Designing a small binder for ThiS

ThiS is a bacterial sulfur carrier protein involved in making thiamine. The site in question is a patch of its beta strands and the loops around them.

Target: MIRVVINGEEQSLERPLTVAEYVASLPVNRRWVAVARNGEVVPRHRWHEILIEEGDVVEVVRMVGGGAPRDGTMVVESRGPDQPTGGERV

The starting binder is a helical miniprotein of 89 residues: GPEEILYFAFLNFQRFAKGGRRRLRLAAKLLFEIFEENPEEFLANEEDADLFEQFKSFLEKIIQFKNFNFEKFKQSREYKRLKRKLEEQ

Predicted complex (target, then binder):
Amino acid sequence: MIRVVINGEEQSLERPLTVAEYVASLPVNRRWVAVARNGEVVPRHRWHEILIEEGDVVEVVRMVGGGAPRDGTMVVESRGPDQPTGGERV
Amino acid sequence: GPEEILYFAFLNFQRFAKGGRRRLRLAAKLLFEIFEENPEEFLANEEDADLFEQFKSFLEKIIQFKNFNFEKFKQSREYKRLKRKLEEQ
Repeated sequence: MIRVVINGEEQSLERPLTVAEYVASLPVNRRWVAVARNGEVVPRHRWHEILIEEGDVVEVVRMVGGGAPRDGTMVVESRGPDQPTGGERV
Repeated sequence: GPEEILYFAFLNFQRFAKGGRRRLRLAAKLLFEIFEENPEEFLANEEDADLFEQFKSFLEKIIQFKNFNFEKFKQSREYKRLKRKLEEQ
């Protein structure tokens, strides 16, 4: 078991995973995913060679295809969702 | 449609901005990468393509300027115009 922080939340992974393996576990289309590890973007061509290991801080942005949030495009979740306050404006 | 995708990317970006300049720049880089992988989604018509280019330009400014002050930028005409366009259909 390794402990990592993904989008601001602690998670346990059974073992170190490549970024590719981690993305494959997500219920999203990989073409709409970007990943950063420890503050640096992991380019898509390196997903198979970069490991997520104990203590890593990972940021994952994912957009699901197909328009409005309720008709195929999901609201992107970036960290422990408090509440979708997307209407908040300045 | 493409406007809604950009709008929700913009909202997600604002949440990252609360984490400081380092996370702001990281979010801009991540979103830019997704857009570079999917350019055809935004080229269906001139309005969508124009909005897409405006949003990419916005992200590039954040990526290029390490001391970018997002809270001050939120008061600018450029930000308010982009936000308004993204909130419209």

All structures and outcomes here are computed, with no affinity ever measured. Each design is built on the baseline, the best sequence so far, and compared with it.

Design 1 is L26Q+L31F+K83Y. Binder L26 rests on target A36, G39 and E59, L31 grazes target V61 and M63, and K83 has no steady contact. Does this variant retain less affinity than the baseline? Prediction: yes, far less. No reliable pose emerges. A polar glutamine or a bulky ring may disrupt packing, but the effects cannot be separated.

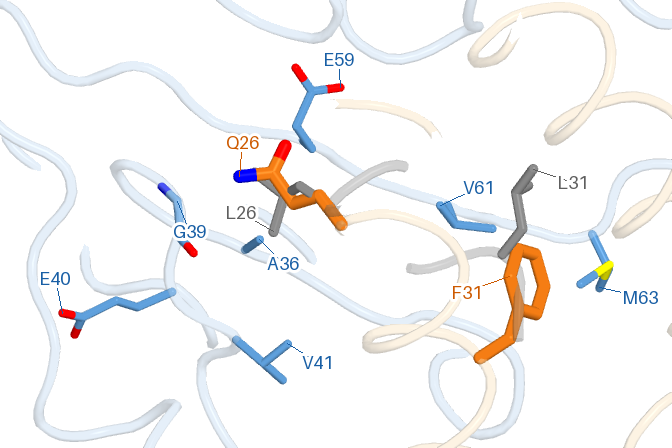
L26Q+L31F near target A36, E59, V61 and M63, with old side chains gray, new ones orange and target residues blue. In every panel, a dashed line is a polar contact in that particular model; the text follows the consensus of the predictions, so the two can differ.

Design 2 is N12E, where the binder's asparagine only brushes target V76 and E77. Could this cost the binder some grip? Prediction: no, the grip tightens. The pose shifts, and E12 lies against target V61 and hydrogen-bonds to the backbone of R62. The longer side chain probably supplies an anchor, outweighing a lost salt bridge between binder E37 and target R44. N12E joins the baseline.

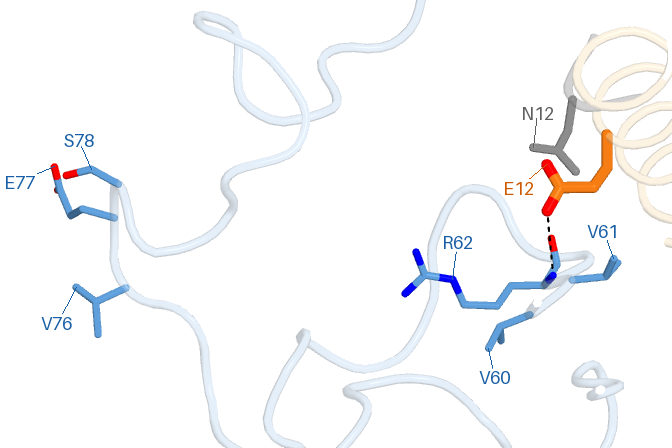
N12E beside target V61, R62, V76 and E77.

Design 3 is A9I+I34L. Binder A9 touches target M63, and I34 sits against target W32, V33, A34 and M63. Does the pair strengthen binding? Prediction: no, binding gets much weaker. The complex cannot be modelled with confidence. Added bulk at 9 or different branching at 34 could spoil a close fit.

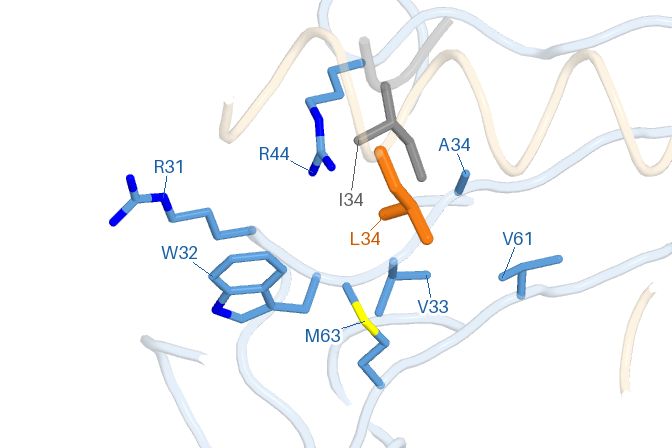
I34L among target W32, V33, A34 and M63.

Design 4 is F16K+K29V. Binder F16 covers target E59 and V61, while K29 leans on target V41. Is this variant worse at binding? Prediction: yes, much worse. No dependable pose is found. Lysine may be a poor substitute for a ring over valine, though the shorter side chain at 29 could also matter.

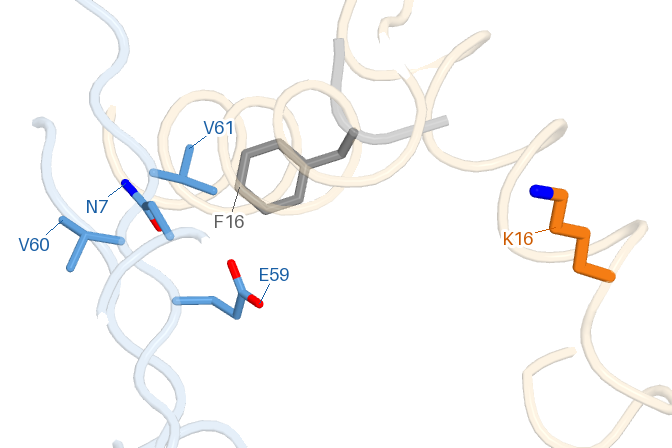
F16K near target E59 and V61, with the variant laid onto the earlier pose.

Design 5 is E4S+I5Y+L26I. Binder E4 has no lasting contact, I5 meets target W32 and M63, and L26 meets target A36, G39 and E59. Where does this variant stand? Prediction: ahead of the baseline. S4 stays free, Y5 packs against target W32, and I26 keeps only target E59. Binder F42 also reaches target M63. Tyrosine against tryptophan is a plausible gain, but credit belongs to the group, and all three carry forward.

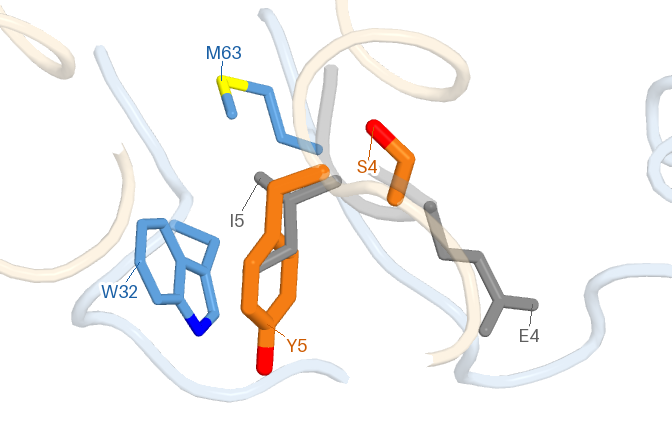
I5Y and E4S with target W32 and M63.

Design 6 is E40L, at a binder glutamate that skims target R31. Does the variant retain less affinity? Prediction: no, about the same. L40 finds no steady partner, suggesting that this position is peripheral. The baseline is unchanged.

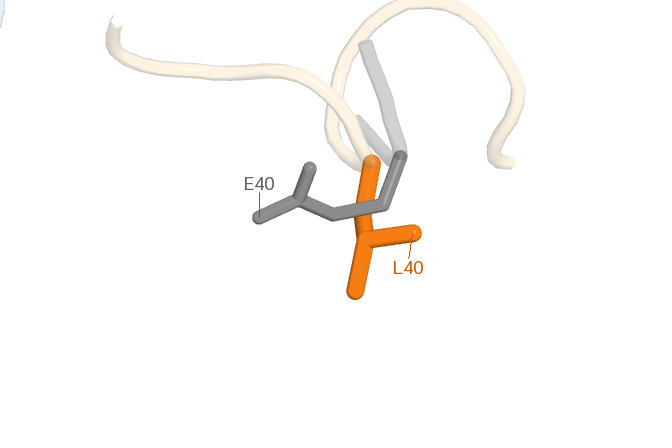
E40L, with no target residue close enough to draw.

Design 7 is A9G+F32L. Binder A9 rests on target M63, and F32 has no regular target contact. Could these loosen the grip? Prediction: no, it tightens. G9 only grazes target M63 and L32 stays clear, while binder E33 and E37 gain packing on target A34 and R44, respectively. Less bulk may let the helices settle closer, though neither substitution is tested alone. Both are kept.

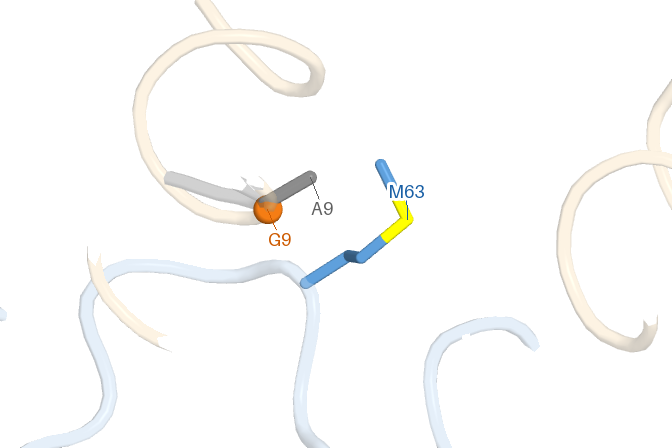
A9G next to target M63.

Design 8 is F16W, replacing the binder ring that lies over target E59 and V61. Does it strengthen the hold? Prediction: no, binding weakens. W16 keeps both partners and adds target N7, which binder R23 stops touching. The larger ring may crowd its neighbour, so extra contact need not help.

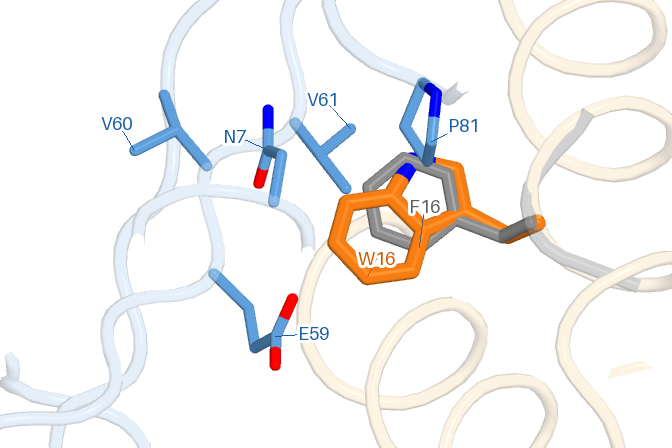
F16W with target N7, E59 and V61.

Design 9 is F8S+N38K. Binder F8 lies along target M63, V64 and G65. Binder N38 hydrogen-bonds to target R31, including its backbone, and packs against R31 and W32. Is this variant a worse binder? Prediction: no, it is roughly equivalent. K38 hardly reaches target R31, but S8 hydrogen-bonds to the backbone of target V64, and binder S4 to that of target G66. These gains may offset the losses. The baseline stands.

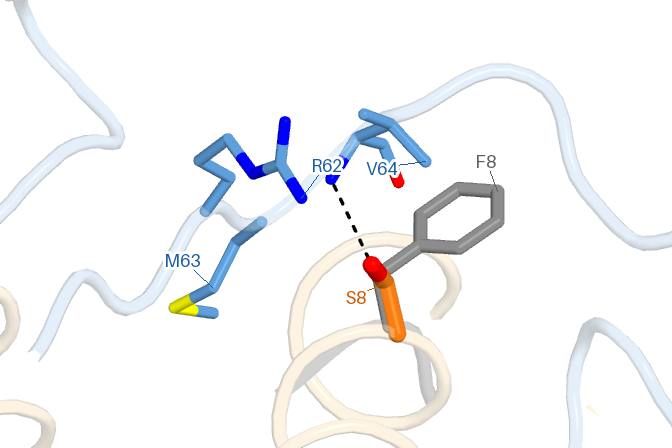
F8S alongside target R62, M63 and V64.

Design 10 is F35Q+E41Y. Binder F35 touches target M63, while E41 packs against target R31 and W32 and forms a salt bridge with R31. Where does this pair land? Prediction: behind the baseline. Q35 loses its contact, binder F42 also leaves target M63, and Y41 keeps the packing without the charge pair. Reduced methionine cover, the missing salt bridge or both could be responsible.

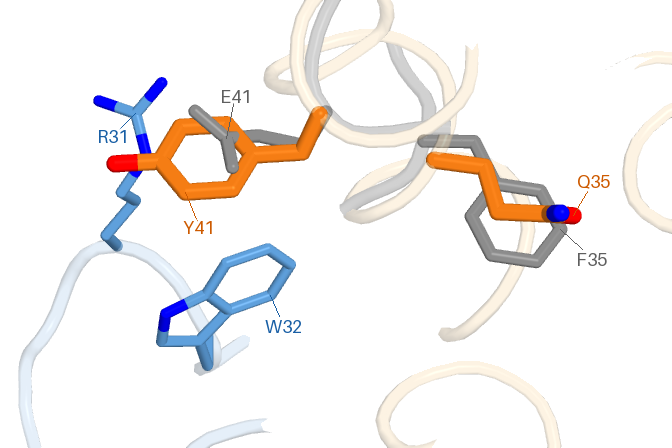
E41Y and F35Q with target R31 and W32.

Design 11 is F8S+L31V. Binder F8 runs along target M63 to G65, and L31 spans target V61 and M63. Does the variant retain less affinity? Prediction: yes, it retains less. The pose shifts and S8 again bonds to the backbone of target V64, but V31 reaches only target M63. Since F8S was tolerated in design 9, the shorter valine is the likelier culprit.

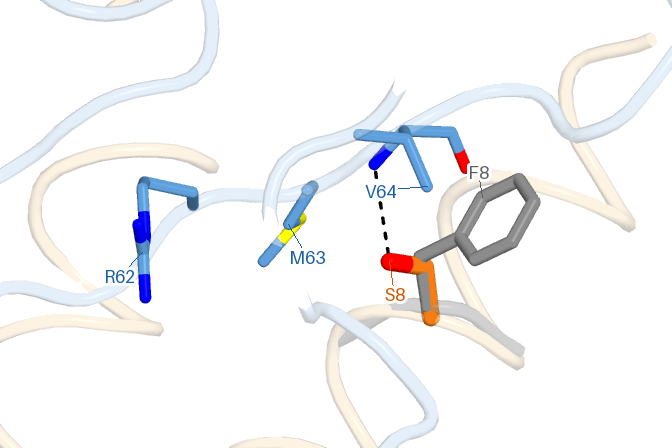
F8S near target R62, M63 and V64.

Design 12 is P39R+L82F, and neither binder residue has a steady target contact. Could the pair cost some grip? Prediction: no, the grip improves. The new residues also stay off the target, while binder I34 gains target V61 and binder E33 loses target A34. Removing a proline might steady the second helix, but the contacts offer no clear explanation. Both substitutions enter the baseline.

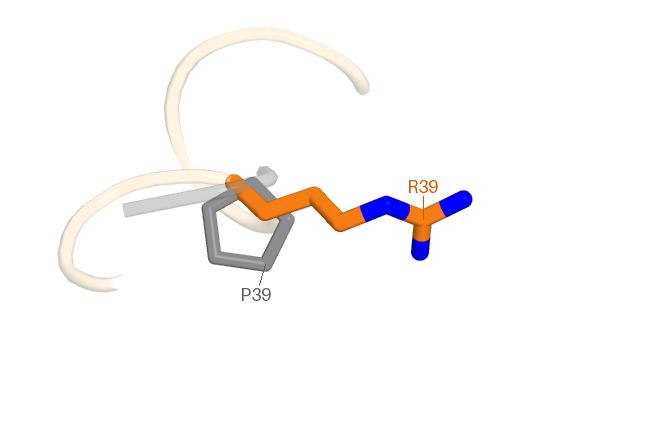
P39R, with no target residue within drawing range.

Design 13 is G9I+L30F+N38D. Binder G9 grazes target M63, L30 nestles among target A34, V35, A36, V41, E59 and V61, and N38 hydrogen-bonds to target R31. Do these strengthen binding? Prediction: no, it becomes far weaker. The binder adopts a different pose, with F30 over target R31 to A34 and M63, I9 brushing target W32, and D38 in a salt bridge with target R31. Extra bulk at 9 or 30 may prevent the original fit.

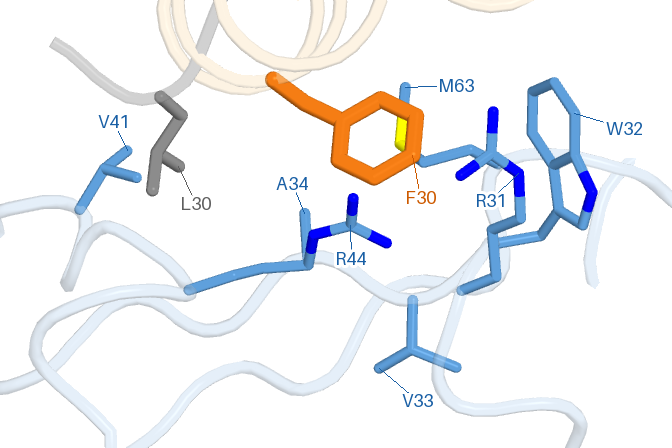
L30F with target W32, A34, V41 and M63.

Design 14 is L86A, in the binder's fifth helix, with no persistent target contact. Is this variant worse at binding? Prediction: yes, it is worse. A86 makes no steady contact either, so the interface does not explain the drop. The leucine may support the binder's own fold.

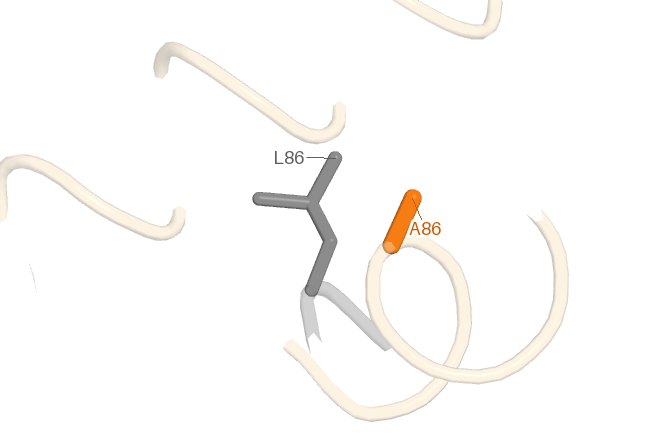
L86A, with no target residue near enough to show.

Design 15 is E33A, where the binder's glutamate leans on target V41. How does it compare? Prediction: about level with the baseline. A33 just brushes target A34, so the V41 contact seems dispensable here. The baseline stays.

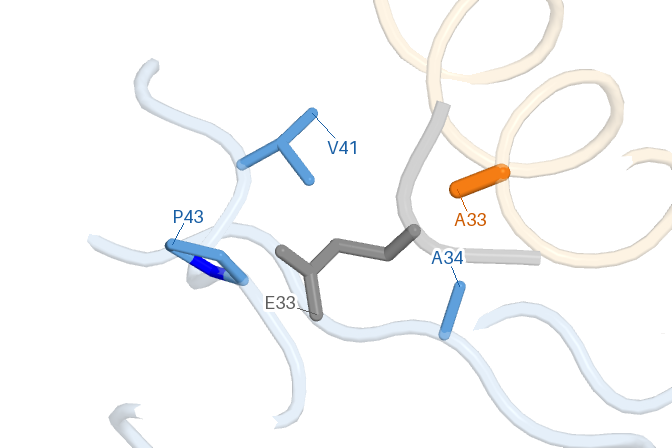
E33A near target A34, V41 and P43.

Design 16 is R23Y+L31F+F42V. Binder R23 forms a salt bridge with target E59, L31 covers target V61 and M63, and F42 touches target W32. Does the variant retain less affinity? Prediction: yes, far less. Y23 lies against target E59 and P81 without a charge pair, F31 keeps only target V61, and V42 still meets target W32. The pose shifts, and binder F8 and E12 lose packing. The missing salt bridge and a poor fit at 31 are both plausible causes.

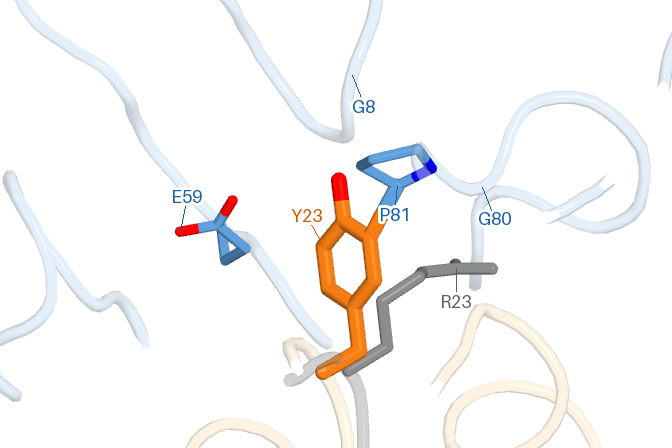
R23Y with target G8, E59, G80 and P81.

Design 17 is F8S+L11R+N38K. Binder F8 lines target M63 to G65, L11 has no stable contact, and N38 hydrogen-bonds to target R31 and touches W32. Could these loosen the grip? Prediction: no, it stays much as before. In a shifted pose, S8 bonds to the backbone of target V64 and R11 stays free. K38 packs against target R31 and W32, despite sharing the arginine's positive charge. Gains and losses appear to cancel, and nothing is carried forward.

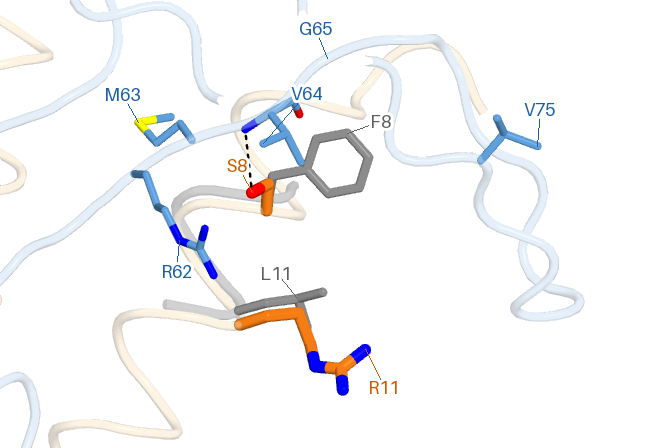
F8S and L11R with target R62, M63, V64 and V75.

The best overall is design 12, which carries E4S+I5Y+A9G+N12E+L26I+F32L+P39R+L82F. It has a confidently modelled interface and is predicted to bind far better than the start.

Final sequence: GPESYLYFGFLEFQRFAKGGRRRLRIAAKLLLEIFEENREEFLANEEDADLFEQFKSFLEKIIQFKNFNFEKFKQSREYKRFKRKLEEQ

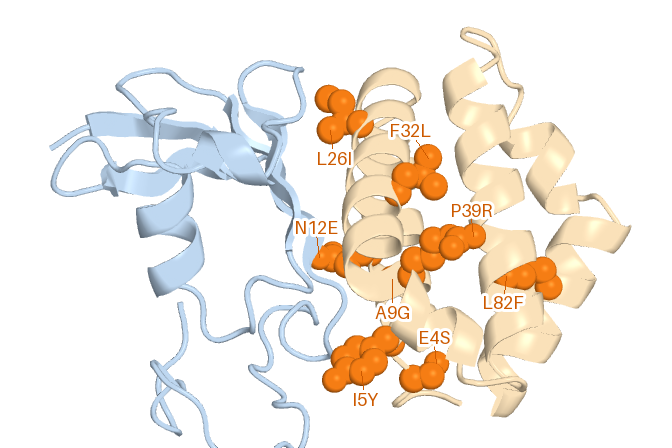
The final complex, with the target pale blue, the binder pale orange and side chains that differ from the start as orange spheres.

For this target, the predictions favor a closely fitted hydrophobic core. Binder L30, L31 and I34 cover the strand surface around target A34 and V61, extending to M63. Binder F16 sits over target V61, F35 over M63, and Y5 and F42 against W32. Around that core, they favor binder E12 bonding to the backbone of target R62, and complementary charges: binder R23 with target E59, and binder E37 and E41 with target R44 and R31.

Binder positions 33 and 40 look forgiving, as do 8 and 38 when changed together. The predictions argue against tryptophan at 16 and against trimming L86. More tentatively, because these changes came in groups, they discourage bulk at 9 and 30, resizing L31, and polar replacements at 16, 26 and 35.